The target was an HU family DNA-binding protein from Ruminococcus.

Target sequence: MVKKDIITAVSKRTGFTRENSEAAINAAIAAIVDAIKSNEEVRIMELGKLEPVVRAARNRHNPKTGEKIFAPAYKSYRFKMNSVLKDFVRNN

Starting binder sequence: EDLSKLSKEELIKVAESSTDEANKAIDKAEEEGIDGEEREEIIIKALVAAVVTNITVVLLASS

Modelled complex:
């Protein structure tokens, strides 16, 4: 489920019904989720991108038990906001 | 919250804050040693929330 604000904005810009706008937004979100699970970069025009990041292996302590454990390297993500987002918002 | 009533500067702040909050939530889960499917779920929820908020900000400013 996406927030009401984005559905309304999409419906107004496209002329789609609210029902069709919601379906399109939900499908776009599902596609983004699928890309994250596949470790793919997602570029979102002037907004920025979801960038995969590899976290290095490390030794650490379990915060709940205090047990020393080895944490192998793993894949994570960052949202990188595009620096031009401010300019886009201000000029449109 | 009704984002449609915010000024453009307030909308930018919302986008910046949502981005920072998402990345911090991911960092916190990783620092706490959350792994596997639970970590993946936290990452997905954080990123989706930030993306939806940022797209909404851009769409509202463009209207």
């Amino acid at each position: 489920m996406v927030k009401k604000d984005i559905i309304t904005a999409v419906s107004k810009r496209t002329g789609f019904t609210r029902e069709n706008s919601e379906a399109a937004i939900n499908a776009a979100i599902a596609a983004i989720v699928d890309a994250i699970k596949s470790n793919e970069e997602v570029r979102i025009m002037e907004l920025g991108k979801l960038e995969p990041v590899v976290r290095a292996a490390r030794n650490r302590h379990n915060p709940k038990t205090g047990e020393k454990i080895f944490a192998p390297a793993y894949k994570s993500y960052r949202f990188k906001m595009n620096s031009v987002l401010k300019d886009f918002v201000r000029n449109n | 919250e009704d984002l449609s009533k915010l000024s453009k500067e307030e909308l930018i702040k919302v986008a910046e804050s949502s981005t920072d909050e998402a990345n911090k939530a991911i960092d916190k889960a990783e620092e706490e040693g959350i792994d596997g499917e639970e970590r993946e779920e936290i990452i997905i929820k954080a990123l989706v929330a930030a993306v939806v908020t940022n797209i909404t900000v851009v769409l509202l400013a463009s209207s």

All structures and effects on binding described here were inferred by computation, and none was measured.

## Candidate 1: position 19

Changing Thr19 to Tyr in the binder's first helix reduced predicted binding. The threonine had rested against target Phe79, whereas the tyrosine variant could not be placed reliably on the target. The ring may have been too large for this site.

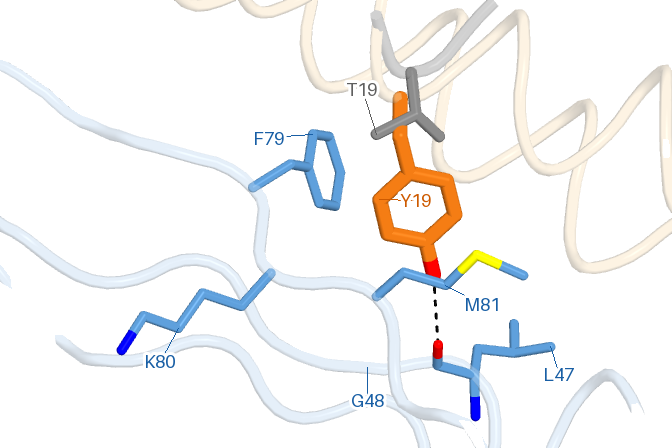
Binder Thr19 to Tyr is shown near target Phe79 and Met81, with the old side chain gray, the new one orange and target residues blue. Throughout, dashed lines are the polar contacts of just the one model drawn; a bond that most other predictions lack is treated as absent in the text.

## Candidate 2: position 61

With Ala61 to Arg, near the end of the binder's second helix, predicted binding was essentially unchanged. Arginine kept the contact with target Val89 and formed a hydrogen bond to the backbone of target Asn92. Binder Lys8, however, moved its own bond from that backbone to that of target Arg90, so the new interaction may have been largely an exchange. Ala61 stayed.

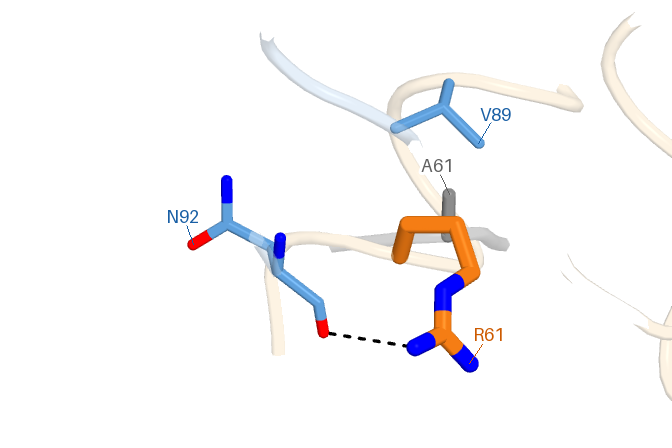
Binder Ala61 to Arg is shown with target Val89 and Asn92.

## Candidate 3: positions 43, 48 and 61

Ile43 to Phe, Val48 to Phe and Ala61 to Thr, all in the binder's second helix, together reduced predicted binding. The original residues had touched target Ser76, Ile29 and Val89, respectively. The new arrangement was uncertain, and although the aromatic rings could have crowded the interface, no single change could be blamed.

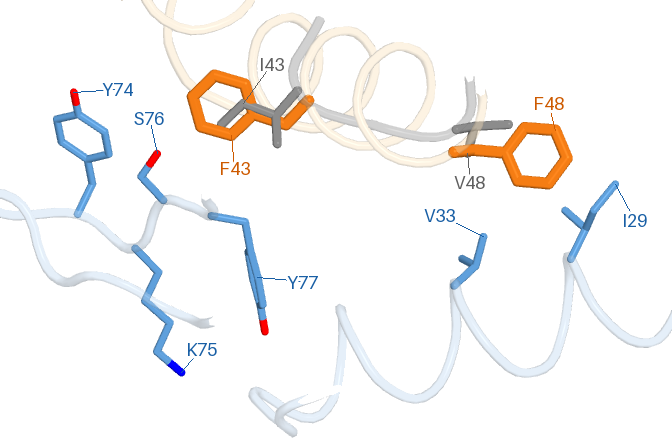
Binder Ile43 to Phe and Val48 to Phe appear with target Ile29, Val33, Ser76 and Tyr77.

## Candidate 4: positions 3, 8 and 12

Combining Leu3 to Glu, Lys8 to Ser and Ile12 to Ala in the binder reduced predicted binding and left no dependable model of the complex. Leu3 had only grazed target Asp5, but Lys8 and Ile12 had both covered target Val89 and Arg90. Shortening them plausibly stripped away packing, while the glutamate may have been repelled by the aspartate.

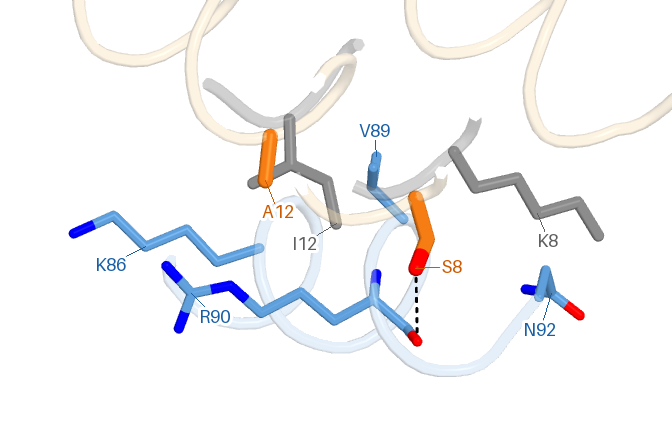
Binder Lys8 to Ser and Ile12 to Ala are drawn beside target Lys86, Val89, Arg90 and Asn92.

## Candidate 5: positions 1, 39 and 54

The binder changes Glu1 to Ala, Arg39 to Glu and Asn54 to Pro jointly reduced predicted binding. Glu1 had scarcely reached the target, Arg39 had lain against target Tyr74, and Asn54 had met target Leu47, Phe79 and Leu85. The new contacts could not be established. Proline, which lacks a backbone hydrogen-bond donor, may have disrupted the second helix, although its effect was not isolated.

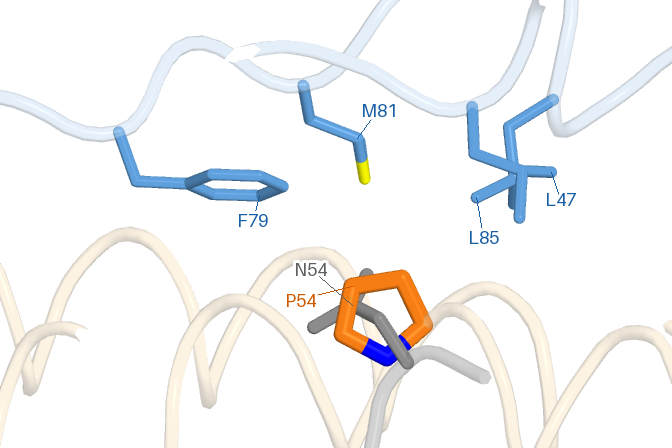
Binder Asn54 to Pro is shown among target Leu47, Phe79, Met81 and Leu85.

## Candidate 6: positions 15, 30 and 59

When the binder received Ala15 to His, Glu30 to Ala and Leu59 to His, predicted binding was greatly reduced, and its placement became uncertain. Alanine could not reproduce Glu30's salt bridge to target Arg55 or its hydrogen bond to target Ser76. The histidines also put polar rings where Ala15 had brushed target Met81 and Leu85 and where Leu59 had met target Ala9. Any of these could have contributed.

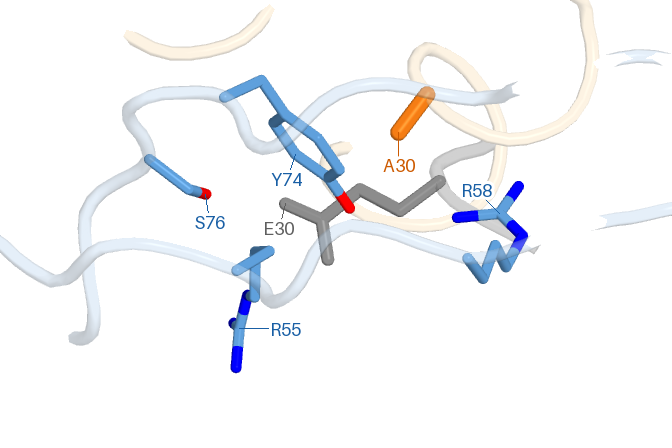
Binder Glu30 to Ala appears with target Arg55, Tyr74 and Ser76.

## Candidate 7: position 1

On its own, Glu1 to Ala left predicted binding about the same and was not adopted. Both versions of this binder loop residue made only glancing contact with target Asp5. The loss in candidate 5 therefore probably arose from the other changes.

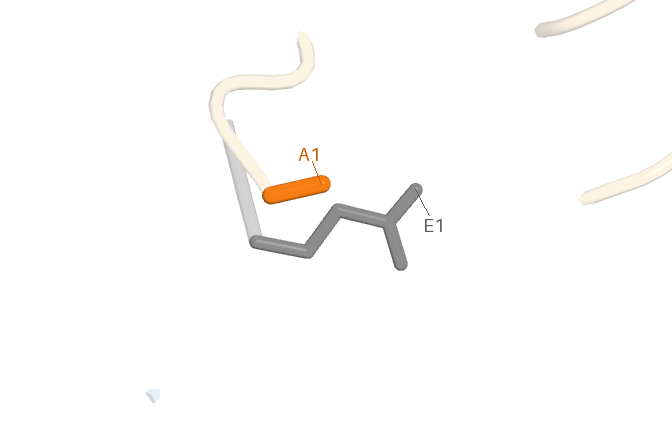
Binder Glu1 to Ala is shown with no target residue close enough to be drawn.

## Candidate 8: positions 15, 44 and 56

Ala15 to Met, Ile44 to Val and Thr56 to Ile in the binder reduced predicted binding as a group. Ile44 had packed against target Val33 and Lys37, and Thr56 against target Asp5 and Ile6. With no trustworthy arrangement for the variant, lost packing at position 44 could not be distinguished from crowding at the other two.

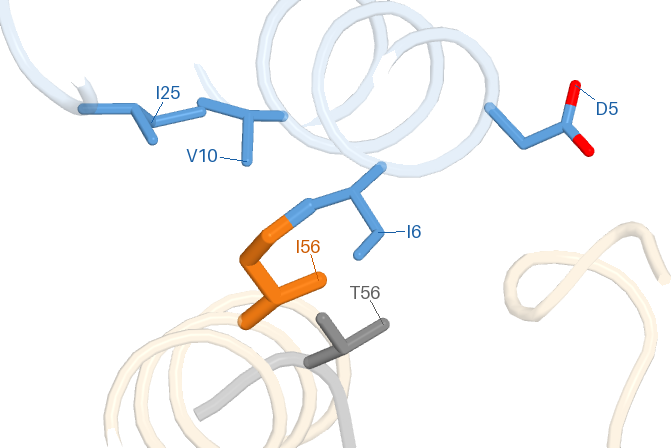
Binder Thr56 to Ile is drawn near target Asp5, Ile6, Val10 and Ile25.

## Candidate 9: position 39

Arg39 to His, in the binder's second helix, improved predicted binding, and this became the best design so far. Histidine retained the contact with target Tyr74 and also reached target Ser76. Its compact, mostly uncharged ring may have suited this strand better than a flexible, positive arginine. The gain came despite binder Glu30 losing its salt bridge to target Arg55.

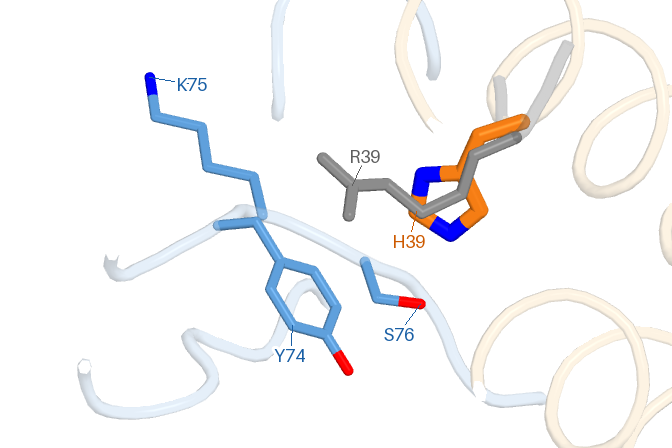
Binder Arg39 to His is shown beside target Tyr74, Lys75 and Ser76.

## Candidate 10: position 43

Binder Ile43 to Phe, now made alone, sharply reduced predicted binding. Isoleucine had fitted against target Ser76 and Tyr77, but phenylalanine yielded no convincing complex. The site apparently could not take a broad, rigid ring, which may also have harmed candidate 3.

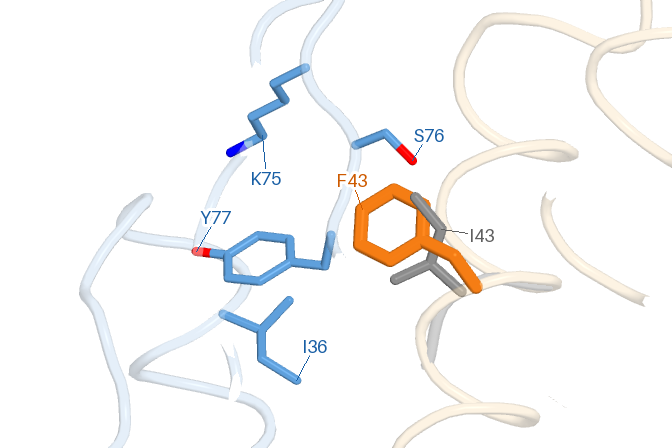
Binder Ile43 to Phe appears with target Ile36, Ser76 and Tyr77.

## Candidate 11: position 54

After Asn54 to Gly in the binder's second helix, predicted binding was improved, and the change joined His39 in the best design so far. Asparagine had pressed against target Leu47 and Phe79, whereas glycine hardly touched even the leucine. Binder Asn23 gained contact with target Phe79 and the Glu30 salt bridge returned, although binder Leu47, Ile55 and Val58 lost some packing. Removing a polar amide from a hydrophobic patch, or simply making room, may have outweighed those losses and glycine's poor helix propensity.

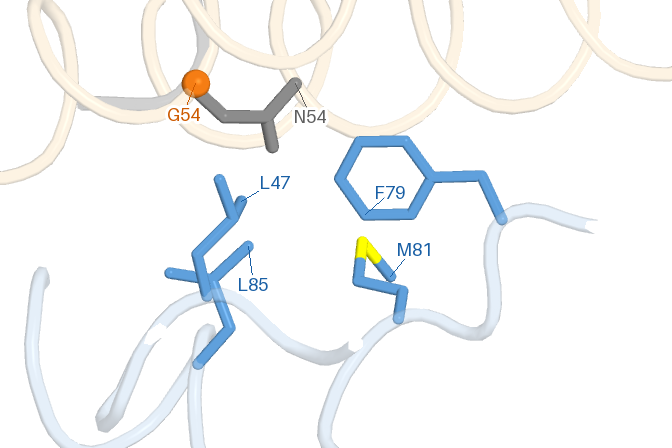
Binder Asn54 to Gly is shown among target Leu47, Phe79, Met81 and Leu85.

## Candidate 12: position 15

Replacing Ala15 with Leu in the binder's first helix reduced predicted binding. Leucine packed against target Leu85, which alanine had only skimmed. Neighbouring contacts shifted both ways, with binder Glu16 trading packing on target Met81 for Lys86, and binder Leu47 replacing Val51 against target Phe79. Extra bulk may have unsettled the fit, consistent with the earlier combinations containing histidine or methionine here.

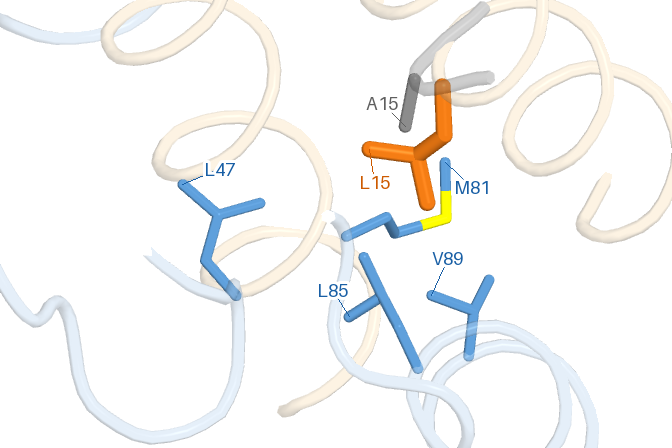
Binder Ala15 to Leu is drawn near target Met81, Leu85 and Val89.

## Candidate 13: position 62

Ser62 to Ala, at the end of the binder's second helix, left predicted binding effectively unchanged, so serine was retained. Alanine still touched target Phe88 but lost the hydrogen bond to target Arg13, and the binder's Glu30 salt bridge and Asn23 contact with target Phe79 also lapsed. These interactions seemed dispensable in this setting.

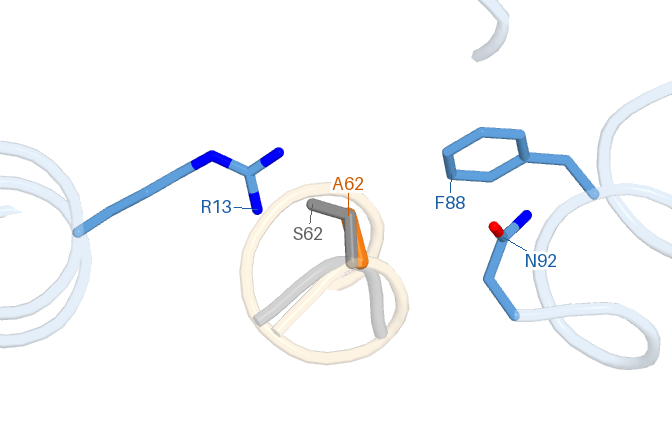
Binder Ser62 to Ala appears with target Arg13, Phe88 and Asn92.

## Candidate 14: position 54

With binder Gly54 to Ile, predicted binding was reduced. Isoleucine reached target Phe79 and Leu85, and binder Leu47 and Val58 regained packing, so the contacts alone did not explain the decline. Since glycine had now outperformed both a polar and a hydrophobic residue, limited space seemed a likelier explanation than polarity.

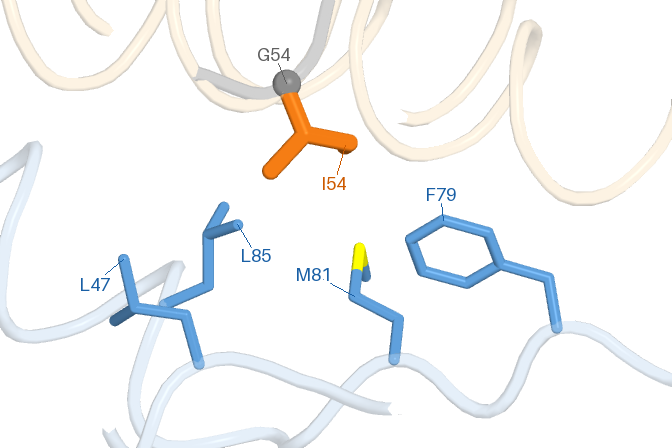
Binder Gly54 to Ile is shown among target Leu47, Phe79, Met81 and Leu85.

## Candidate 15: positions 11, 40 and 48

Together, the binder changes Leu11 to Arg, Glu40 to Arg and Val48 to Ile improved predicted binding, and all were carried into the best design so far. Valine had touched target Ile29, while the longer isoleucine also reached target Ile32 and Val33, plausibly filling this hydrophobic surface better. Arg40 lay against target Lys37, which glutamate had barely met, despite their like charges. Position 11 made no consistent target contact before or after. Binder Leu47, Val58 and Ala61 also gained packing, but the benefit could not be assigned to any one change.

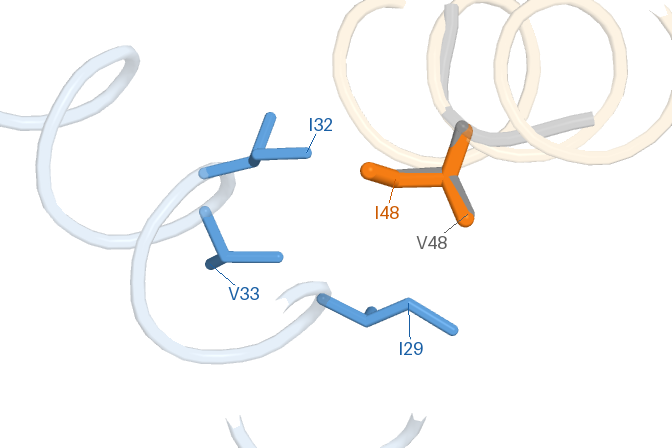
Binder Val48 to Ile is drawn against target Ile29, Ile32 and Val33.

## Candidate 16: positions 12, 54 and 62

Ile12 to Val, Gly54 to Leu and Ser62 to Ala in the binder greatly reduced predicted binding. Valine kept the contacts with target Lys86, Val89 and Arg90, though binder Lys8 lost its packing on Val89 and its bond to the Arg90 backbone. Leu54 met target Phe79 and Leu85, as isoleucine had, and Ala62 touched target Phe88 and bonded to target Arg13 through its backbone. Because Ala62 had earlier been neutral, crowding at position 54 and looser packing around position 12 were the likelier causes.

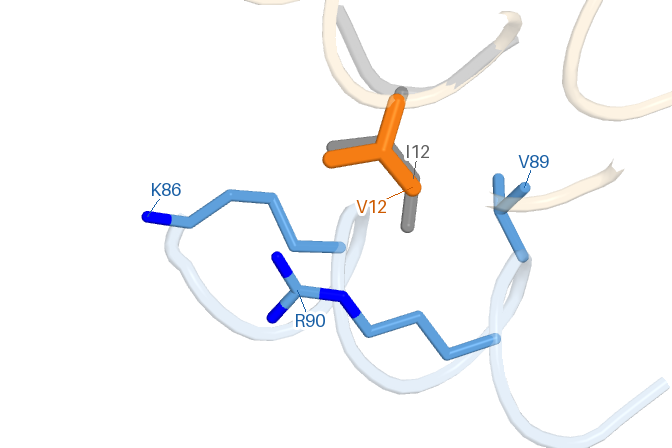
Binder Ile12 to Val appears with target Lys86, Val89 and Arg90.

## The resulting design

Candidate 15 was the best design overall, carrying Leu11 to Arg, Arg39 to His, Glu40 to Arg, Val48 to Ile and Asn54 to Gly. Its predicted binding was greatly improved over the start, and its interface was modelled with confidence.

Final binder sequence: EDLSKLSKEERIKVAESSTDEANKAIDKAEEEGIDGEEHREIIIKALIAAVVTGITVVLLASS

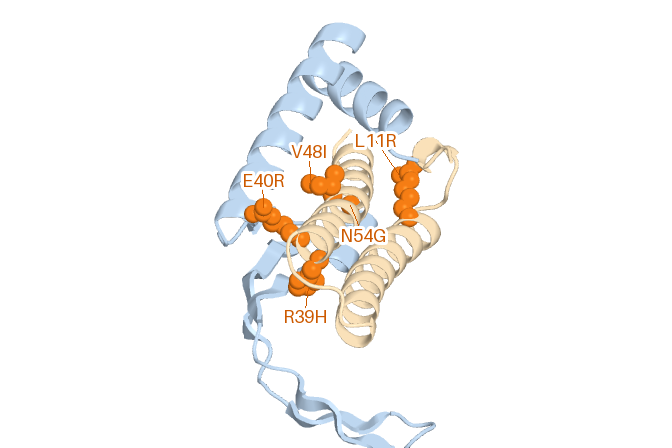
The final complex is shown with the target pale blue, the binder pale orange and side chains differing from the start as orange spheres.

The predictions favored a closely fitted aliphatic face on the binder's second helix. Binder Ile43 met target Ser76 and Tyr77, binder Leu47 and Val51 covered target Leu50 and Phe79, and binder Ile44 and Ile48 lay along the target helix spanning Ile29 to Lys37. Binder Val52, Ile55 and Val58 extended this face to target Ile6 and Phe88. Histidine was preferred to arginine at binder position 39, beside target Tyr74.

The first helix supplied complementary charges, pairing binder Glu9, Glu16, Asp27 and Glu30 with target Arg90, Lys86, Arg78 and Arg55, respectively, while binder Lys8 and Ile12 covered target Val89. These roles rested mainly on modelled contacts, since none was tested alone.

Above all, the predictions favored keeping binder positions 54, 15 and 19 small, as glycine, alanine and threonine, near target Phe79, Met81 and Leu85. They disfavored aromatic rings at positions 19 and 43, and larger hydrophobic residues at 15 and 54, even where these made new contacts.